Student: How can a small protein grip a surface where greasy aromatic and methionine side chains lie among charged ones? That is the problem posed by this heme-binding protein from Pseudomonadota.

Target: MAIEEPNFKILVDDGGLEIRSYDEYVVAETVVEGSFDTASRKGFRRIAGYIFGENTNSIGQSEKIQMTAPVTVKPDNEGWVLHFVMPSNYDMSQLPVPNNNSILLKKIEAHLAAVIIFSGFTTDAKIQNKTEELKVWLEKRNFKIAGPQQIARYNDPFTLPWLRRNEIIFKVTTGK

Starting minibinder: DKEEREARLYLKKKEKILEKYGKNNTVTLYPGRTVDGRLAYLVELVDKDGKVFHWISLVDENDQ

In silico complex, binder last:
């Protein structure tokens, strides 16, 4: 059994290049300044605290929330936005309130995404090449990029490279 | 008994993770569960260069 991910349907499947229709989902969001790695560590620990009990539910108690994948990091003006996906069995009203006021619970509306799936390492050169491949692919399909690049890594850093699942993801809209 | 069994599973997995990664990296483990109820660690690894990695590691050895 795989770890829960946001629900989607595949609308176009072209050998590792996909258009996905994502259902809405809820994220815990925090914005963190600094380098990618500093922000990832600080933001991750902040939201992990929420997940594992630094929260208050409607009856005044803390809850432990189940884990999902992936954690996403995307650029923002002066730093980075981290999202942890909340389990699909929660809606906004059922989620406990974060005790840390730097965490925001946010609904991500249903949307289309363009995704390129690839194995191996996520070096800068590889990401640049795969991003360009995805953008060229999109030009032929009348989709417009509607959001920042997101990079998802699903495996530990010592998983054999050819067994890794990495994704570059862009929110898209239909052209015209 | 159930709680004792789960604690032993977490300890066994923690020892394996630290054996595999802990010599050369800073590893932090958060015990919890997946949505379908499986025991897991949320893992943070910081390597010698300061690069940060996060993933979920299943605790039950049968769910490799």
């Amino acid at each position: 059994m795989a770890i829960e991910e946001p629900n989607f349907k595949i609308l176009v499947d072209d050998g590792g290049l996909e258009i996905r229709s994502y259902d809405e989902y809820v994220v815990a969001e925090t914005v963190v300044e600094g380098s990618f790695d500093t922000a990832s560590r600080k933001g991750f620990r902040r939201i992990a605290g929420y997940i594992f009990g630094e929260n208050t539910n409607s009856i005044g108690q803390s809850e432990k929330i189940q884990m999902t994948a992936p954690v996403t990091v995307k650029p923002d003006n002066e730093g980075w936005v981290l999202h942890f996906v909340m389990p699909s069995n929660y809606d906004m009203s059922q989620l406990p309130v974060p005790n840390n006021n730097s965490i925001l619970l946010k609904k991500i509306e249903a949307h289309l995404a363009a995704v390129i799936i690839f194995s191996g390492f996520t070096t800068d050169a590889k990401i640049q090449n795969k991003t360009e491949e995805l953008k060229v692919w999109l030009e032929k399909r009348n989709f417009k990029i509607a959001g920042p690049q997101q990079i998802a890594r699903y495996n530990d850093p010592f998983t054999l490279p050819w067994l890794r699942r990495n994704e570059i993801i862009f929110k898209v809209t239909t052209g015209k | 008994d159930k709680e004792e069994r789960e604690a032993r599973l977490y300890l066994k997995k923690k020892e394996k993770i630290l054996e595999k990664y802990g010599k050369n990296n800073t590893v932090t483990l958060y015990p919890g569960r997946t949505v379908d109820g499986r025991l897991a660690y949320l893992v943070e690894l910081v390597d010698k260069d300061g690069k940060v990695f996060h993933w979920i590691s299943l605790v039950d050895e049968n769910d490799q």

Tutor: It has to cover the nonpolar groups while leaving the charges water or a partner. The binder's three strands face the target's helical Arg41, Phe44, Arg45 and Phe52 and its loop residue Met67, while the binder's first helix meets target Asp156 and Phe158. All structures and outcomes here are computed rather than measured, so real binding may differ.

Student: What do the binder substitutions Val43→Trp and Val52→Phe do, in the second and third strands?

Tutor: Predicted affinity increases greatly, and this becomes the parent. Binder Phe52 keeps the backbone hydrogen bond to target Asp37 and the contact with Arg41, but also reaches Ser40 and Phe44. Trp43 only grazes the target. Aromatic packing plausibly helps, though the pair shares the credit.

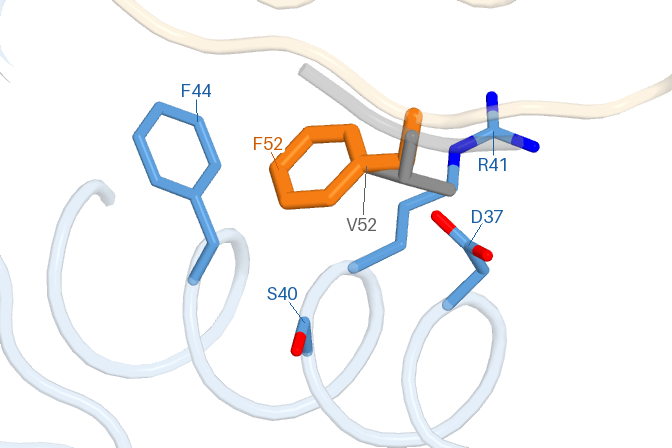
Val52→Phe beside target Asp37, Ser40, Arg41 and Phe44, with the old side chain gray, the new orange and the target blue. Only one of the repeated predictions is pictured each time, with dashes for its possible hydrogen bonds; the text follows the consensus of the predictions, so the two can differ.

Student: What about Phe52→Glu with Phe53→His?

Tutor: The modelled interface deteriorates sharply. Glu52 forms a salt bridge with target Arg41 but leaves Phe44, while His53 still rests on target Pro157. A charge pair seems a poor exchange for nonpolar contact.

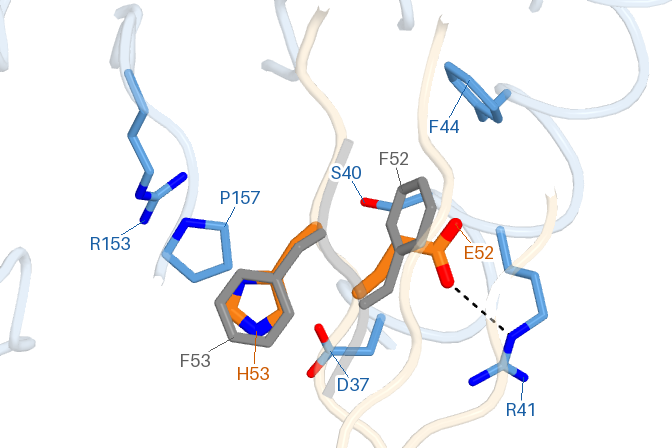
Phe52→Glu and Phe53→His with target Asp37, Arg41, Phe44 and Pro157.

Student: And Pro31→Tyr, in the first strand, with Phe52→Val?

Tutor: That is a much poorer predicted binder. Tyr31, like proline, only skims target Phe52, and binder Val52 falls short of target Ser40 and Phe44. Either substitution could contribute.

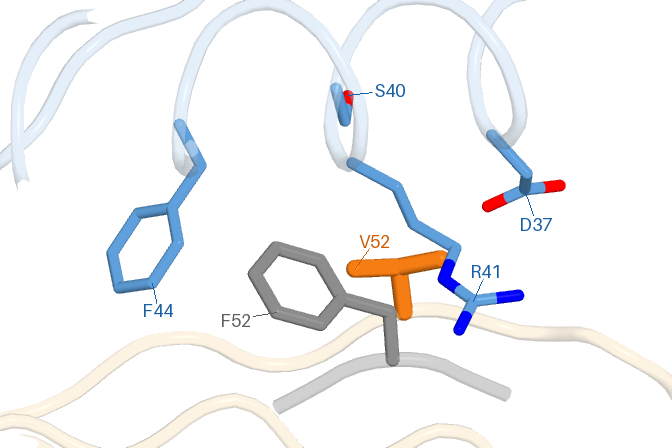
Phe52→Val with target Asp37, Ser40, Arg41 and Phe44.

Student: How do Leu42→Ile and Phe53→Trp fare?

Tutor: The predicted effect is strongly negative. Ile42 keeps leucine's contacts with target Phe44, Phe52 and Met67 and adds Phe84, while Trp53 adds target Arg153. Binder Arg38 loses a hydrogen bond to the target's Met1 backbone, but the contacts hardly explain so large a drop.

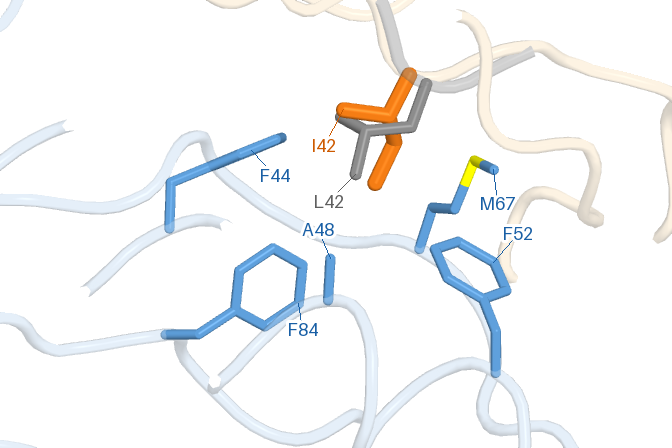
Leu42→Ile among target Phe44, Phe52, Met67 and Phe84.

Student: What of Ala40→Leu with Trp43→Tyr, both in the second strand?

Tutor: Predicted affinity decreases steeply, and no reliable binding arrangement emerges. The parent's Ala40 sits against target Met67, so leucine may be too bulky there, though Tyr43 could also matter.

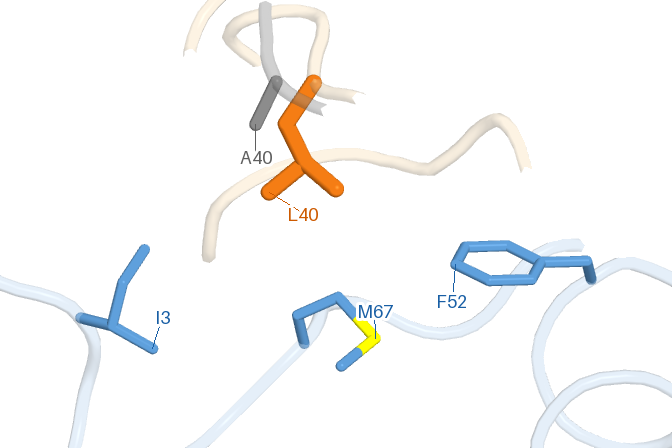
Ala40→Leu near target Ile3, Phe52 and Met67.

Student: And Pro31→Asp alone?

Tutor: It is a far poorer predicted binder, again with an uncertain placement. Proline only brushes target Phe52, Lys64 and Met67. Perhaps it shapes the strand, or a carboxylate is unwelcome beside those nonpolar groups.

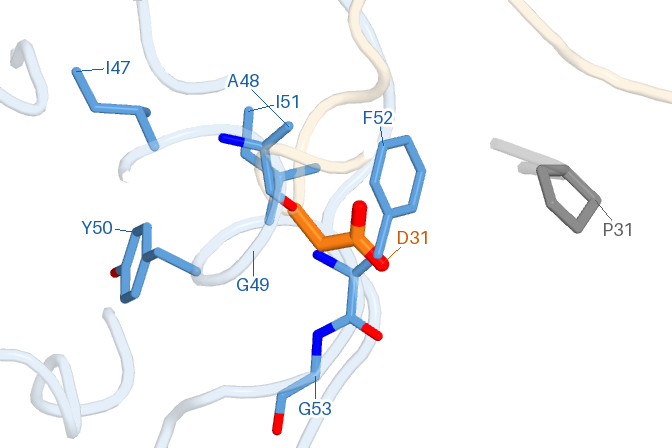
Pro31→Asp laid onto the parent's pose, near target Ala48, Ile51 and Phe52.

Student: What does Phe52→Glu do by itself?

Tutor: Predicted affinity decreases. Glu52 keeps the backbone bond to target Asp37 and hydrogen-bonds to Ser40, but loses Phe44. This isolates the position and suggests that polar contacts cannot replace the ring's packing.

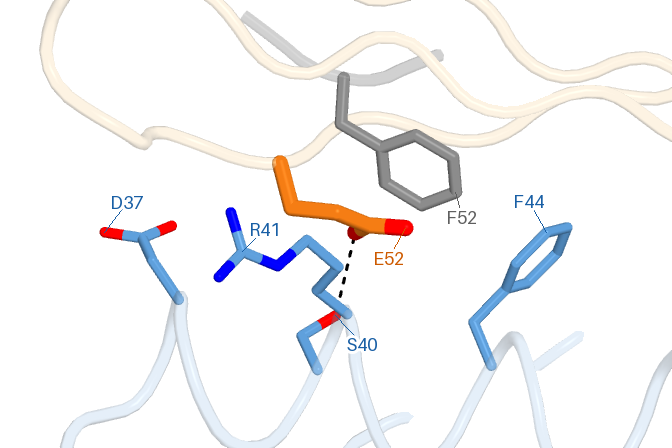
Phe52→Glu with target Asp37, Ser40, Arg41 and Phe44.

Student: What happens with Glu44→Asp in the second strand?

Tutor: The modelled interface improves, making this the parent. Glutamate formed salt bridges with target Arg41 and Arg45; the shorter aspartate keeps only the Arg45 pairing and still touches Phe44. Meanwhile binder Lys13 pairs with target Asp156, and Lys16 and Ile17 settle onto target Phe158. The gain may come from how the helix seats.

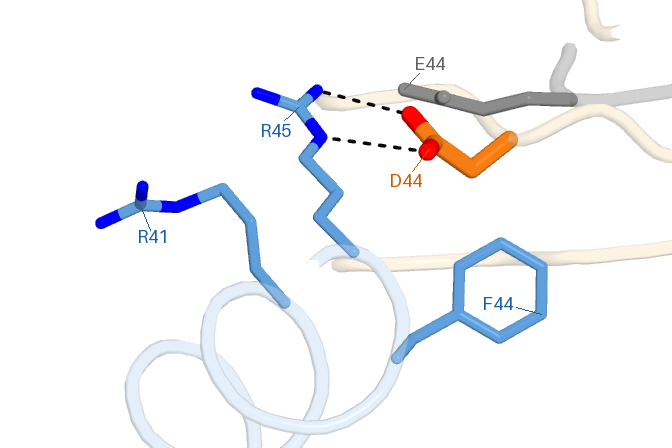
Glu44→Asp beside target Arg41, Phe44 and Arg45.

Student: How about Leu11→Ala, Val35→Thr, Phe53→Trp and Glu61→Pro together?

Tutor: This is a better predicted binder, and all four carry forward. In a binder loop, Thr35 preserves valine's packing on target Glu4, Gln66 and Pro87, while its hydroxyl hydrogen-bonds to Glu4. Trp53 reaches target Arg153, where the parent's phenylalanine had no lasting contact. Positions 11 and 61 stay clear of the target, and the Lys13 and Lys16 contacts lapse. No substitution can be credited individually.

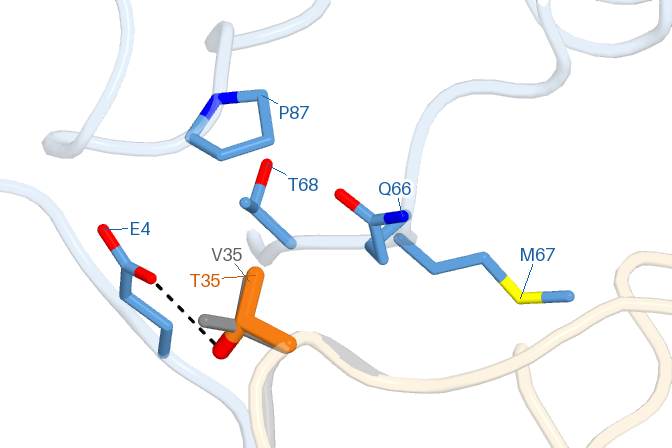
Val35→Thr with target Glu4, Gln66 and Pro87.

Student: And Lys51→Asn in the third strand?

Tutor: The predicted effect is negative. Lysine lay against target Asp37, whereas asparagine makes no steady contact. Length and positive charge probably both suit that acidic neighbor.

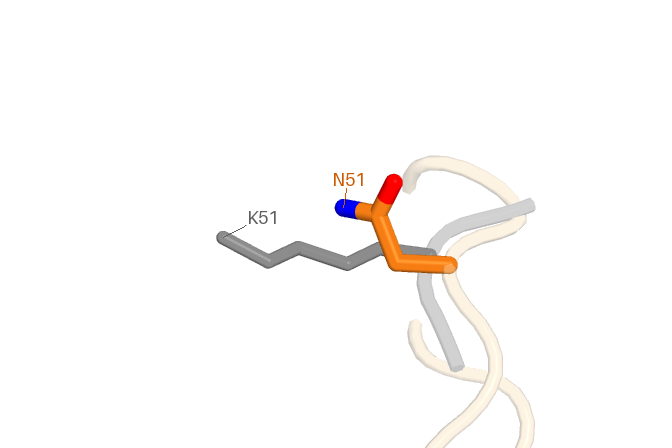
Lys51→Asn, with the parent laid onto the new pose and no target residue close enough to draw.

Student: What about Asp1→Ser with Phe52→Val?

Tutor: Predicted affinity decreases greatly. Binder residue 1 has no steady target contact either way, while Val52 gives up target Ser40 and Phe44. The missing ring is the likelier cause.

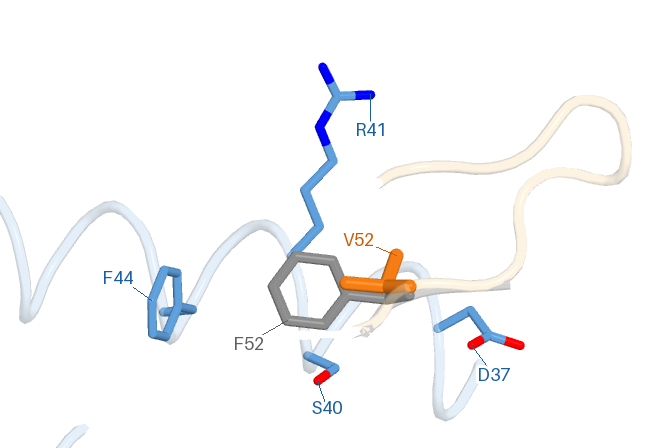
Phe52→Val near target Asp37, Ser40, Arg41 and Phe44.

Student: Suppose we combine Thr34→Ile, Trp43→Val, Phe52→Val and Trp53→Phe?

Tutor: The modelled interface deteriorates badly. Ile34 gains packing on target Ile3, but Val43 leaves Pro157, which Trp43 covers in the parent. Val52 loses target Ser40, Phe44 and the Asp37 backbone bond, and Phe53 trades Arg153 for Pro157. Smaller side chains seem to leave this face underfilled.

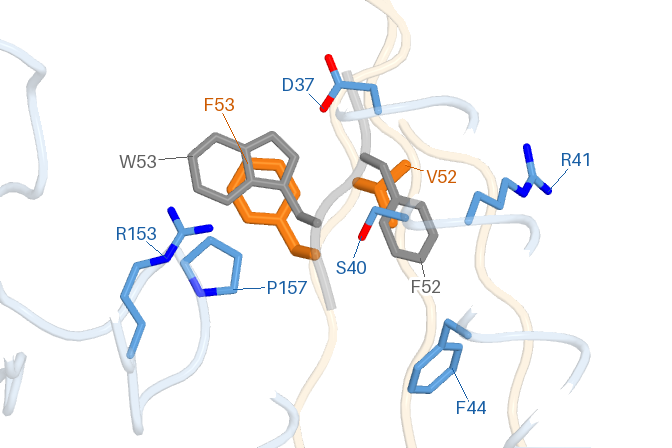
Phe52→Val and Trp53→Phe with target Asp37, Phe44, Arg153 and Pro157.

Student: And Lys13→Arg, Gly32→Tyr, Thr34→Ile and Gly50→Trp?

Tutor: The predicted effect is heavily negative, with no dependable pose. All four original residues only graze the target, Gly32 near its Phe52 and Met67 and Gly50 near its Asp37. Rings replacing glycines might clash or strain the backbone, but the cause is unresolved.

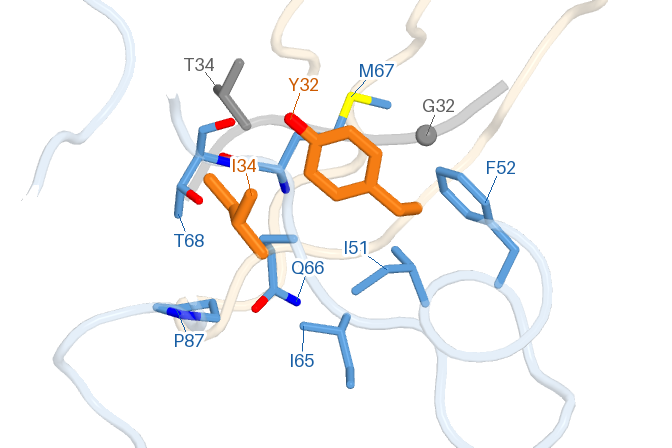
Gly32→Tyr and Thr34→Ile laid onto the parent's pose, near target Phe52, Gln66 and Met67.

Student: What follows from Tyr21→Glu in the first helix and Ser57→Asn in the third strand?

Tutor: A much poorer predicted binder results. Tyr21 covered target Pro157 and Phe158, which glutamate abandons, and Asn57 loses serine's hydrogen bond to target Asp156. Binder Ile17 and Lys20 also leave Phe158, so the hold on this loop appears to loosen.

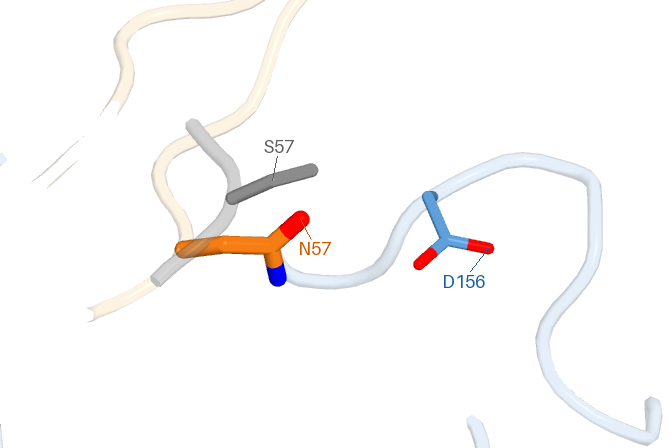
Ser57→Asn beside target Asp156.

Student: How do Ile17→Ala, Tyr30→Phe, Arg38→Ser and Leu42→Ile fare?

Tutor: Predicted affinity decreases sharply. Ala17 no longer reaches target Phe158, and Ser38 loses arginine's hydrogen bonds to the backbone of target Met1 and Ala2. Phe30 and Ile42 both leave target Ala48, although Phe30 picks up Arg45. These losses may add up.

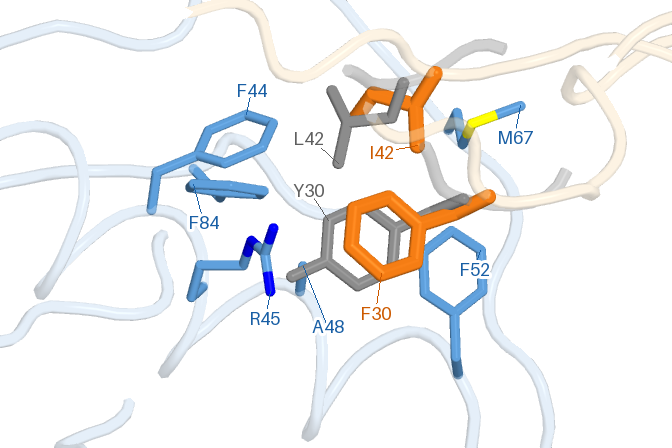
Leu42→Ile and Tyr30→Phe with target Phe44, Arg45, Ala48, Phe52 and Met67.

Student: And Gly32→Ile in the first strand?

Tutor: The modelled interface deteriorates greatly. Isoleucine packs on target Met67, which glycine only brushed, but binder Ile17, Lys20 and Tyr21 lose their contacts with target Pro157 and Phe158. Bulk here may shift the whole binder, consistent with the design containing Tyr32.

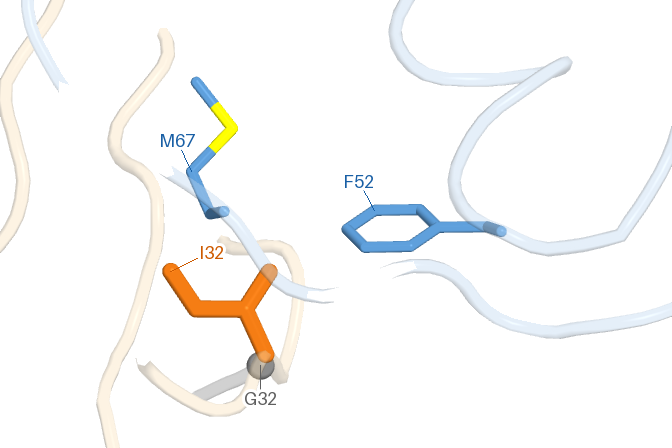
Gly32→Ile beside target Phe52 and Met67.

Student: Which design is best overall?

Tutor: The one combining Leu11→Ala, Val35→Thr, Val43→Trp, Glu44→Asp, Val52→Phe, Phe53→Trp and Glu61→Pro. It is a far better predicted binder than the start, with a confidently modelled interface.

Final sequence: DKEEREARLYAKKKEKILEKYGKNNTVTLYPGRTTDGRLAYLWDLVDKDGKFWHWISLVDPNDQ

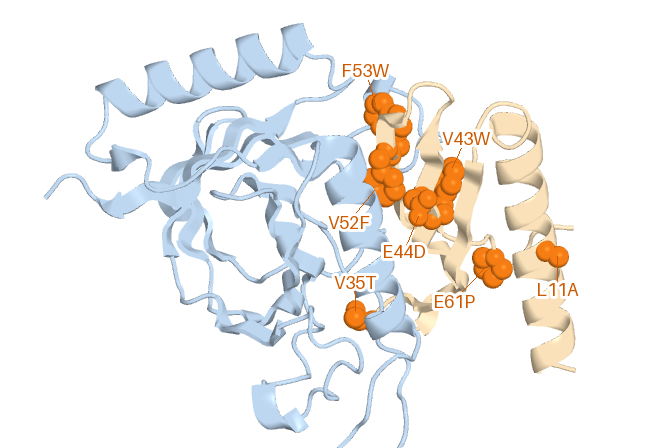
The final complex, with the target pale blue, the binder pale orange and side chains differing from the start as orange spheres.

Student: So what does this target want from a binder?

Tutor: The predictions favor a nonpolar center: phenylalanine at binder position 52 against target Phe44, with Leu42, Tyr30 and a small Ala40 covering the patch around target Phe52 and Met67. Binder Ile17, Tyr21 and Trp43 cover target Pro157 and Phe158, and Trp53 meets target Arg153.

Around that center they favor matched polar groups: binder Asp44 for target Arg45, Lys51 for Asp37, Thr35 for Glu4, Ser57 for Asp156, and Arg38 for the target's N-terminal backbone. Many of these preferences rest on combined substitutions, with the cleanest evidence at binder positions 31, 32, 44, 51 and 52.

They disfavor aspartate for Pro31, bulk at Gly32, asparagine for Lys51, and glutamate or probably valine at binder position 52. An added local contact seems worth little if the binder loses its seating elsewhere.